# Minibinder edits against a Paenibacillus LXG domain-containing protein

Target, an LXG domain-containing protein from Paenibacillus: MSSLIVIARNLNDSLTDYTTIHDGIFKKTLRKTVPIPFLFKAINFQELEQKLQTVHNDLSRYKTQVNDIRQSGSEDINKCNIFIEYVDKLIYAVQLLQGITRNLFLKSQGDNTYKLSEHTELVKRYETAVDAYYSLGDKMNSVFS

Starting minibinder: MKKKKYYFKFDKAIFKVQFYFFQLIFFLDMELDDDIDEEDEELLEEEYKELKSKVKELYEELKNSENPGDYEDVIEFAKKMLKKLDEVLEKQ

Co-folded model of the target and the binder:
């Protein structure tokens, strides 16, 4: 099994961690009807943000590992390039979700100092960032199948 | 159905509906605060319109998909969201 295939498997595990965190933030609201403010108190946003930081650190490590592999010439350069493009888009999405999670933590604490317009802009950027890495998912599955 | 070794995609429809519903709940919670200023009220109105457009697009995409039965719960939930968004936008 090539080192690139092992790193791609690790990336897939980190993607699963990320989607679990996303669900932990957003899925709980599907299970509860309106209202309301205690929904935000029931979610441990500080713990989820810490888990997002772990995902971010892991993704950054995979990018470094694949970049080193690419420079060594030991693996298919096209696969390395596709991997790096995907992980870059995913890192950006994770960073945006970290920002959103910090705002939700503040909201859960009754802190209204964040600006609504800045939060909604983060949310819009996050949606776009999710679309960006999602659009590369077929290419990743094709290359690493 | 074959198992894939790599799952660099997830069910985007489920991901999106969860995300849009959370946004709706967040906006409704903001309106319960009596100290919301006029600038934020105008922003919320635009945000509701944009959210309605996104939910409607998702609803139509899934209803017209090859396998709408796979998304029956999502389609019904999107319909409920559209009804609530219509109510909010017509209240003012």
């Amino acid at each position: 099994m090539s080192s690139l295939i092992v790193i791609a498997r690790n990336l897939n595990d980190s993607l699963t961690d990320y989607t679990t965190i996303h669900d932990g933030i957003f899925k709980k609201t599907l299970r509860k009807t309106v209202p309301i403010p205690f929904l935000f108190k029931a979610i441990n946003f500080q713990e989820l943000e810490q888990k997002l930081q772990t995902v971010h650190n892991d993704l950054s490590r995979y990018k470094t590992q694949v970049n080193d592999i690419r420079q060594s010439g030991s693996e298919d350069i096209n696969k390395c390039n596709i991997f790096i493009e995907y992980v870059d888009k995913l890192i950006y999405a994770v960073q945006l979700l970290q920002g959103i999670t910090r705002n939700l933590f503040l909201k859960s604490q009754g802190d209204n100092t964040y600006k609504l317009s800045e939060h909604t802009e983060l949310v819009k950027r996050y949606e776009t960032a999710v679309d960006a890495y999602y659009s590369l998912g077929d290419k990743m599955n094709s290359v690493f199948s | 159905m074959k198992k894939k070794k790599y799952y660099f995609k997830f069910d985007k429809a489920i991901f999106k509906v969860q995300f849009y519903f959370f946004q709706l709940i967040f906006f409704l919670d903001m309106e319960l605060d009596d100290d919301i200023d006029e600038e934020d009220e105008e922003l919320l109105e635009e945000e509701y319109k944009e959210l309605k457009s996104k939910v409607k697009e998702l609803y139509e995409e899934l209803k017209n998909s090859e396998n709408p039965g796979d998304y029956e719960d999502v389609i019904e939930f999107a319909k409920k969201m559209l009804k609530k968004l219509d109510e909010v936008l017509e209240k003012q």

All structures and binding outcomes here are computed, and none has been measured.

## Trial 1: F10A

Binder loop residue Phe10 packs against target Tyr133 and Tyr134, and its backbone hydrogen-bonds to Tyr134. With F10A applied, predicted binding is reduced. Ala10 keeps only the packing on Tyr134, probably because a methyl group cannot cover both rings.

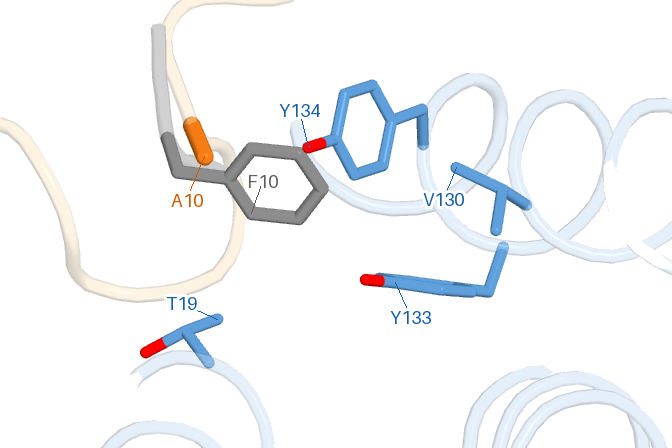
F10A (old side chain gray, new orange) beside target Tyr133 and Tyr134 (blue). These views use one predicted model apiece and draw its polar contacts as dashes; the text counts only contacts that most of the models share.

## Trial 2: M30F+L43P

Binder Met30 (helix 1) and Leu43 (helix 2) both touch target Leu116, and Leu43 also meets Ser117. Relative to the current lead, still the starting design, modelled binding deteriorates sharply. Phe30 stays on Leu116, while Pro43 has no lasting contact. Proline may disrupt helix 2, though neither edit is tested alone.

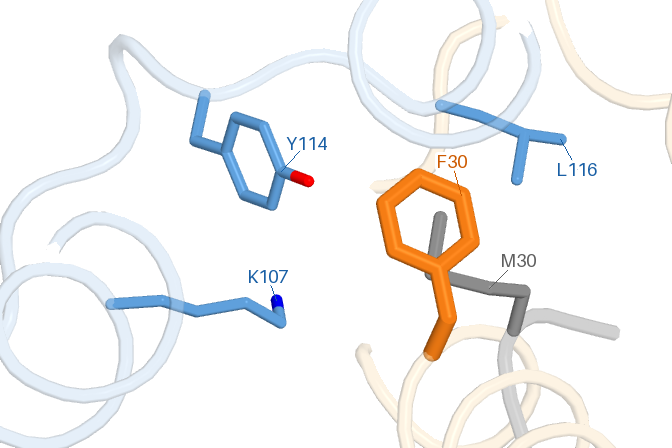
M30F with target Lys107, Tyr114 and Leu116.

## Trial 3: Y6F+K12Y

Binder loop residue Tyr6 lies against target Ala8, Arg9 and Phe144. Binder Lys12, in helix 1, forms a salt bridge with target Asp131 and touches Tyr134. The pair produces about equivalent predicted binding and is not kept. Phe6 adds target Asn12, while Tyr12 adds Val130 and hydrogen-bonds to Asp131, perhaps making up for the salt bridge.

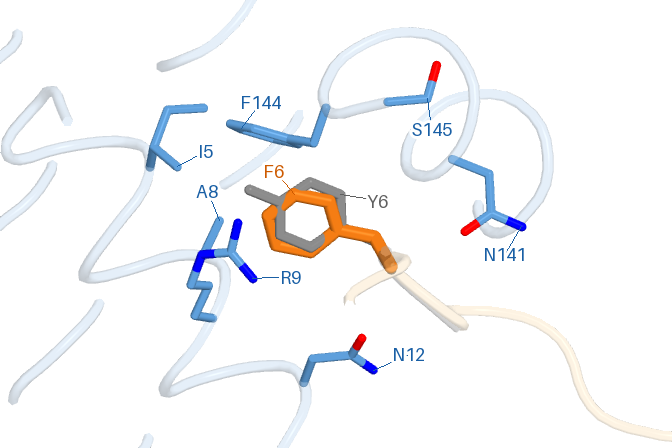
Y6F with target Ala8, Arg9, Asn12 and Phe144.

## Trial 4: F10W

This edit returns to binder Phe10, on target Tyr133 and Tyr134. The variant is expected to bind much like the current lead, which stays. Trp10 preserves the packing and backbone hydrogen bond, suggesting that a larger ring fits but adds little.

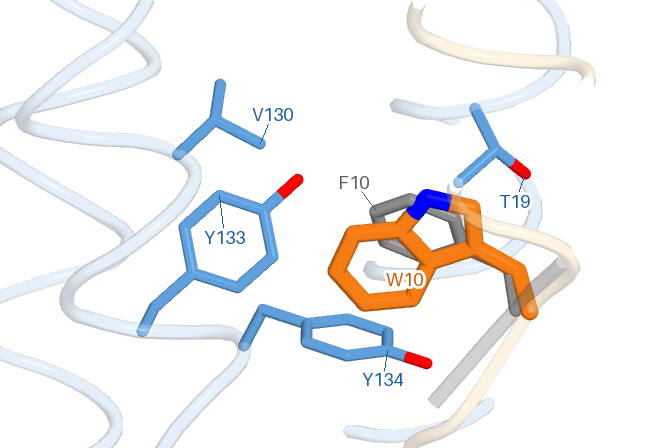
F10W with target Tyr133 and Tyr134.

## Trial 5: Q18S

Binder Gln18, in helix 1, rests on target Phe26, Lys27 and Leu30. With Q18S, predicted binding is enhanced, and the variant becomes the current lead. Ser18 touches the same residues, so the contacts do not explain the gain. A short side chain may simply fit more easily.

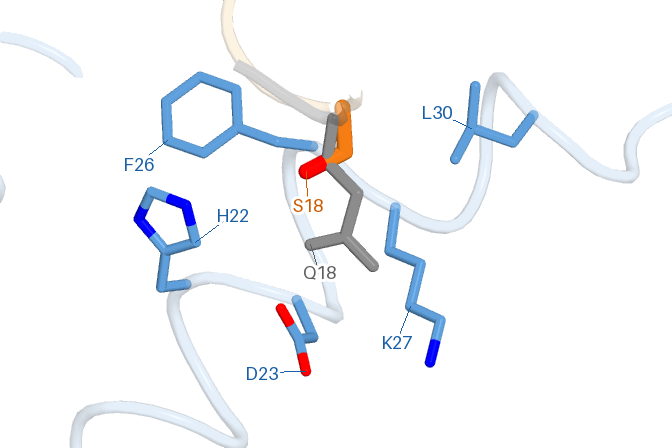
Q18S with target Phe26, Lys27 and Leu30.

## Trial 6: Y6M+F10I

In the current lead, binder Tyr6 touches target Ile5, Ala8, Arg9 and Phe144 and hydrogen-bonds to Arg9. Binder Phe10 meets target Thr19, Tyr133 and Tyr134. Modelled binding is essentially unchanged, and the lead stays. Met6 covers much of the same patch, and Ile10 packs on both tyrosines without the backbone hydrogen bond. Hydrophobic bulk seems to matter more than a ring at these positions.

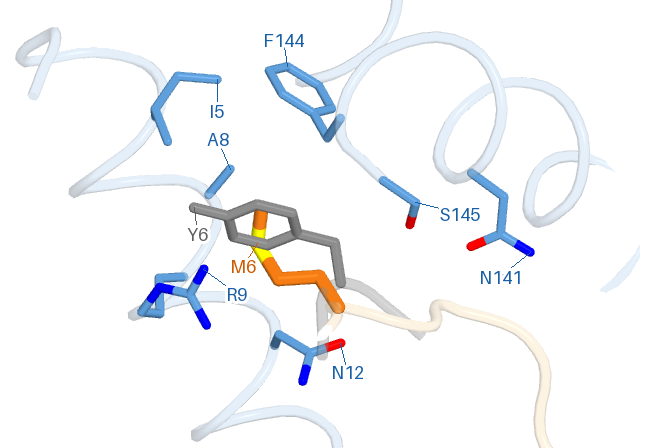
Y6M with target Ile5, Ala8, Arg9 and Phe144.

## Trial 7: D29E+L43H

Binder Asp29, in helix 1, forms a salt bridge with target Lys107 and touches Ile36 and Phe40. Binder Leu43 sits on target Leu116 and Ser117. Together the edits give looser predicted binding. Glu29 loses the bridge and only grazes target Pro37 and Lys41, while His43 just brushes Leu116. Either the longer acid or the more polar replacement for leucine could be responsible.

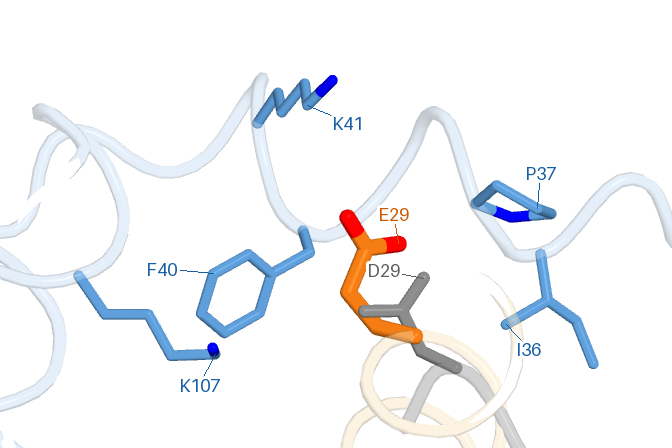
D29E with target Ile36, Phe40, Lys41 and Lys107.

## Trial 8: F26L

Binder Phe26, in helix 1, nestles among target Phe40, Leu104, Lys107, Leu116 and His119. The F26L variant is predicted to bind worse. Leu26 no longer reaches Leu104 or Leu116, so it probably underfills this largely hydrophobic pocket.

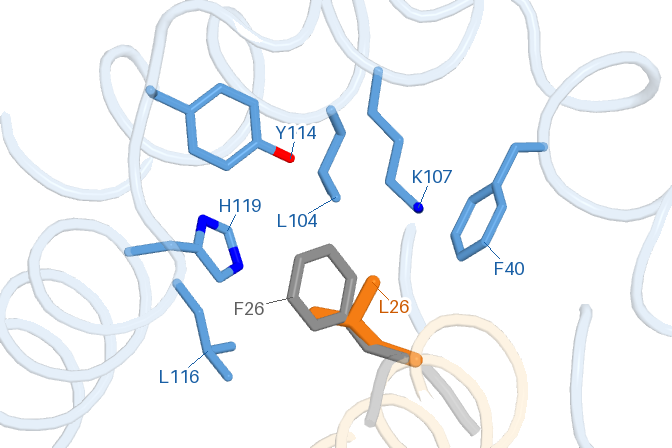
F26L with target Phe40, Leu104, Lys107, Leu116 and His119.

## Trial 9: I14K

Binder Ile14, in helix 1, only skims target Lys27. With I14K, binding is expected to be maintained, and the edit is not kept. Lys14 makes no persistent contact, consistent with a peripheral position that tolerates charge.

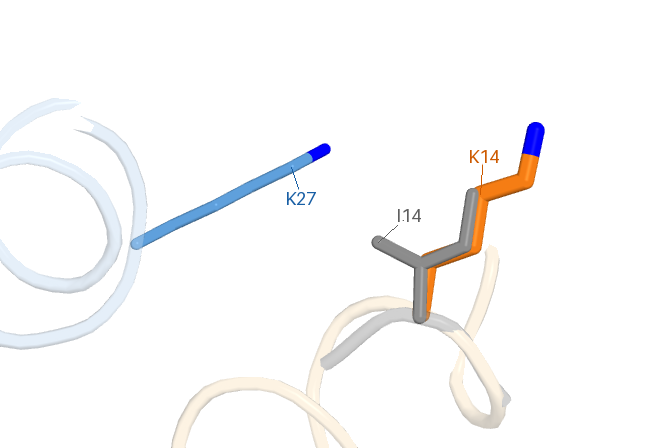
I14K near target Lys27.

## Trial 10: F21Q+F22G

In binder helix 1, Phe21 packs on target Thr29 and Leu30, and Phe22 on target Phe26, Thr29, Phe40 and Leu104. Predicted binding improves, and both edits join the current lead. Gln21 hydrogen-bonds to the backbone of target Lys28, and Gly22 makes a backbone-to-backbone hydrogen bond with target Phe26. Binder Ser18 also gains a hydrogen bond to target Asp23. Removing the rings may let the helix approach closely enough for these bonds, though the credit cannot be divided between the edits.

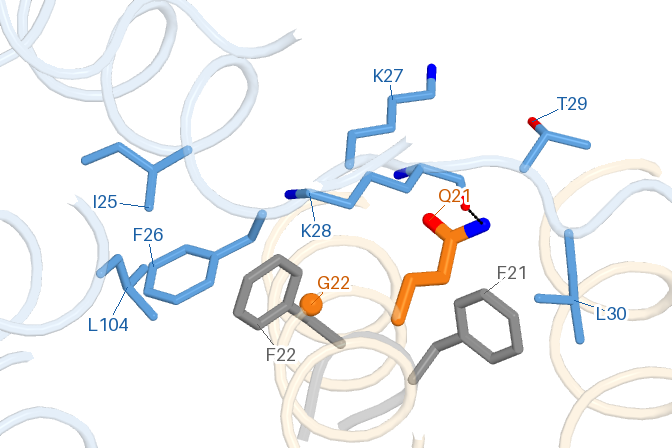
F21Q+F22G with target Phe26, Lys28, Thr29 and Leu30.

## Trial 11: A13L+V74D

Neither binder Ala13 (helix 1) nor Val74 (helix 3) has a lasting target contact. The pair produces tighter modelled binding and is carried forward. The new side chains also stay off the target. Elsewhere, binder Gln21 gains packing on target Lys28 and binder Ile25 on target Ile36, while binder Phe26 leaves target Phe40. The effect is presumably indirect, through the binder's fold or pose.

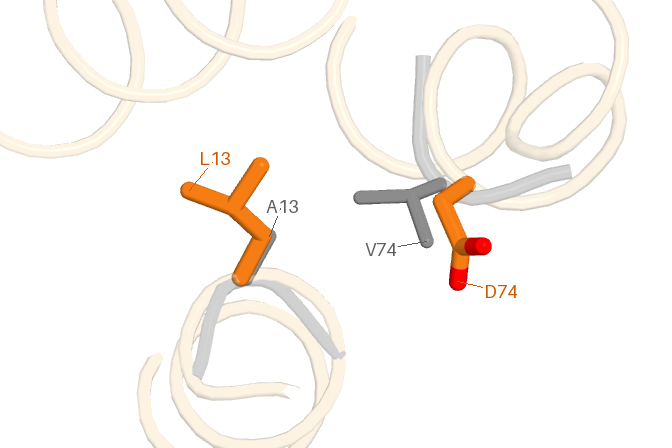
A13L+V74D, with no target residue near enough to draw.

## Trial 12: K5Q+K12Y

Binder loop residue Lys5 has no regular target partner, while Lys12 pairs with target Asp131 and touches Tyr134. This variant is predicted to bind far worse. Gln5 stays off the target, and Tyr12 hydrogen-bonds to Asp131 and still meets Tyr134. Binder Ile25, Leu28 and Lys84 all lose target Leu30. K12Y was tolerated alongside Y6F in an earlier lead, which casts suspicion on K5Q without isolating it.

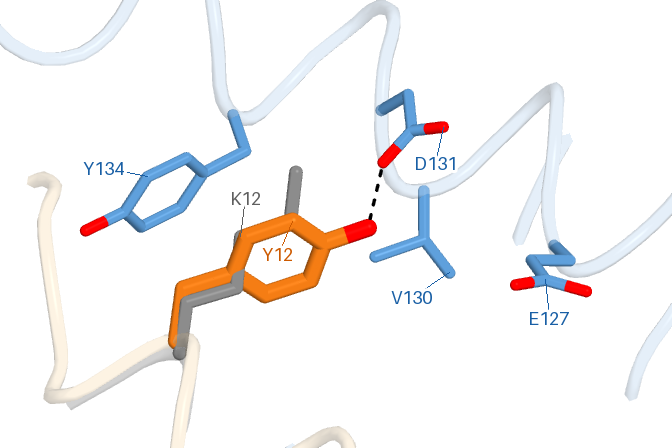
K12Y with target Val130, Asp131 and Tyr134.

## Trial 13: K4I+K5F

Binder Lys4 and Lys5 sit in the N-terminal loop without lasting target contacts. With both replaced, predicted binding is greatly reduced. The variant has no reliable pose from which to read contacts. Swapping charges for exposed hydrophobic groups may change how the loop settles.

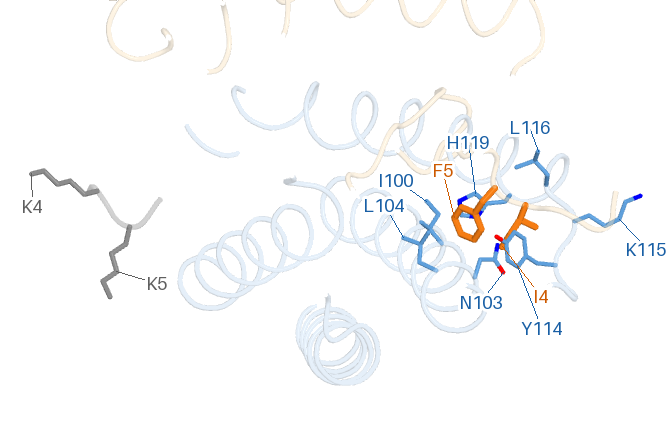
K4I+K5F overlaid on the lead's pose, with target Leu104, Tyr114 and Leu116.

## Trial 14: K5F

Here only binder Lys5, which makes no steady contact, changes. Modelled binding deteriorates severely, again without a dependable pose. K5F is thus enough for a large loss without K4I. Since the polar Gln5 also accompanied one, the lysine's charge may matter, though no contact shows why.

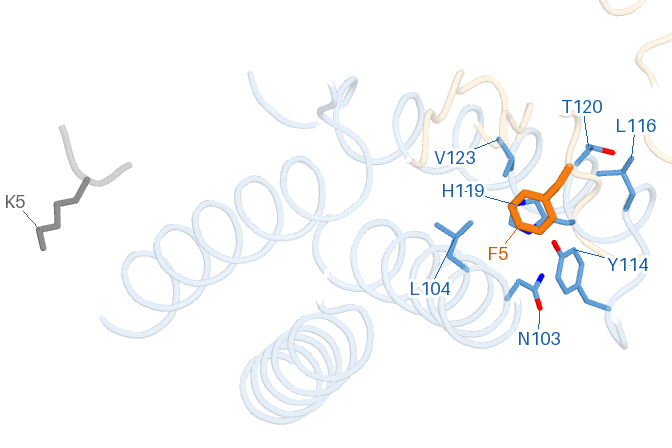
K5F overlaid on the lead's pose, with target Leu104, Leu116 and His119.

## Trial 15: Y6R+L43V

Binder Tyr6 packs on target Ile5, Ala8, Arg9 and Phe144, hydrogen-bonding to Arg9 and the Ile5 backbone. Binder Leu43 touches target Leu116 and Ser117. The edits yield looser predicted binding. Val43 keeps its partners, but Arg6 merely brushes target Asn12. Arginine plausibly suits a hydrophobic patch beside Arg9 poorly, although valine's low helix propensity could contribute.

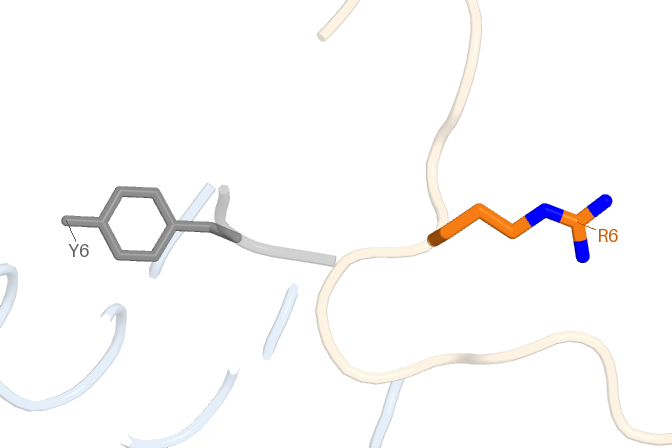
Y6R with the earlier binder overlaid on the variant's pose, and no target residue near enough to draw.

## Trial 16: F8Y

Binder loop residue Phe8 packs among target Ala8, Leu11, Asn12, Met140 and Asn141, with a backbone hydrogen bond to Asn12. The variant is expected to bind about as well as the current lead, which stays. Tyr8 adds packing on target Tyr86 and Phe144 and hydrogen bonds to Tyr86 and the Ala8 backbone. These may only repay the cost of burying a hydroxyl.

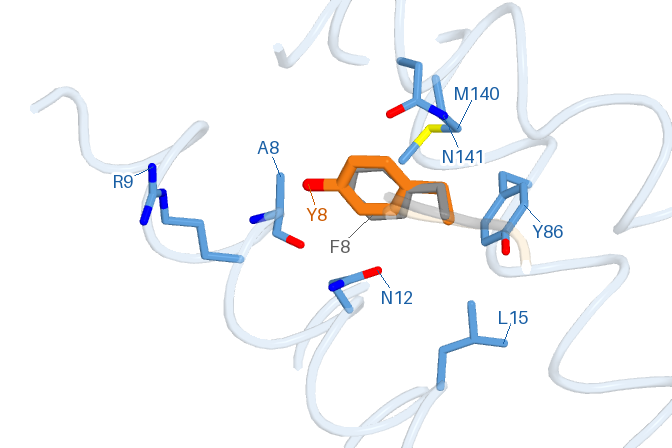
F8Y with target Ala8, Asn12, Tyr86 and Met140.

## Final design: A13L+Q18S+F21Q+F22G+V74D

The best design comes from trial 11. It has a confidently modelled interface and is predicted to bind far better than the start.

Final sequence: MKKKKYYFKFDKLIFKVSFYQGQLIFFLDMELDDDIDEEDEELLEEEYKELKSKVKELYEELKNSENPGDYEDDIEFAKKMLKKLDEVLEKQ

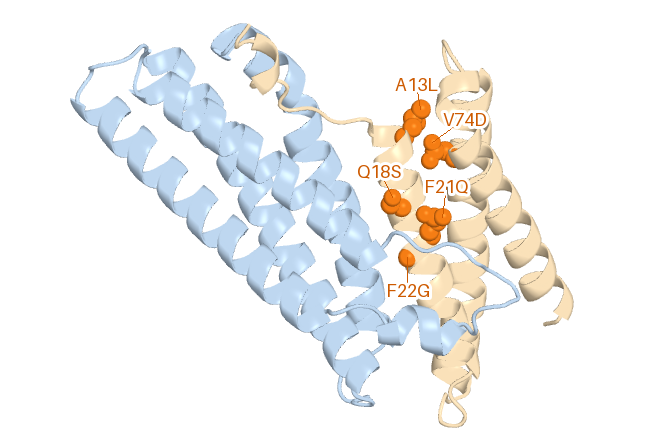
The final complex, with the target pale blue, the binder pale orange and changed side chains as orange spheres.

## What the target wants from a binder

In the binder's N-terminal loop, the predictions favor bulky, uncharged side chains: position 6 against target Ala8 and Phe144, an aromatic at 8 near Leu11 and Met140, and position 10 on Tyr133 and Tyr134.

Along binder helix 1, they favor the small or polar set of Ser18, Gln21 and Gly22, which hydrogen-bonds to target Asp23, Lys28 and Phe26. Binder Phe26 is preferred over leucine in the pocket by target Leu104 and Leu116. Binder Phe15 and Phe19, never varied, pack near target His22.

The best model also keeps binder Leu43 on target Leu116. It pairs binder Lys9, Lys12 and Lys54 with target Asp138, Asp131 and Glu127, binder Asp29 with target Lys107, and binder Glu47 and Glu50 with target Lys124.

The predictions favor keeping binder Lys5, Leu13 and Asp74, although none steadily touches the target. They argue against Ala10, Leu26 and Phe5 in the binder and, less certainly because the edits came in pairs, against Gln5, Arg6, Glu29 and replacing Leu43.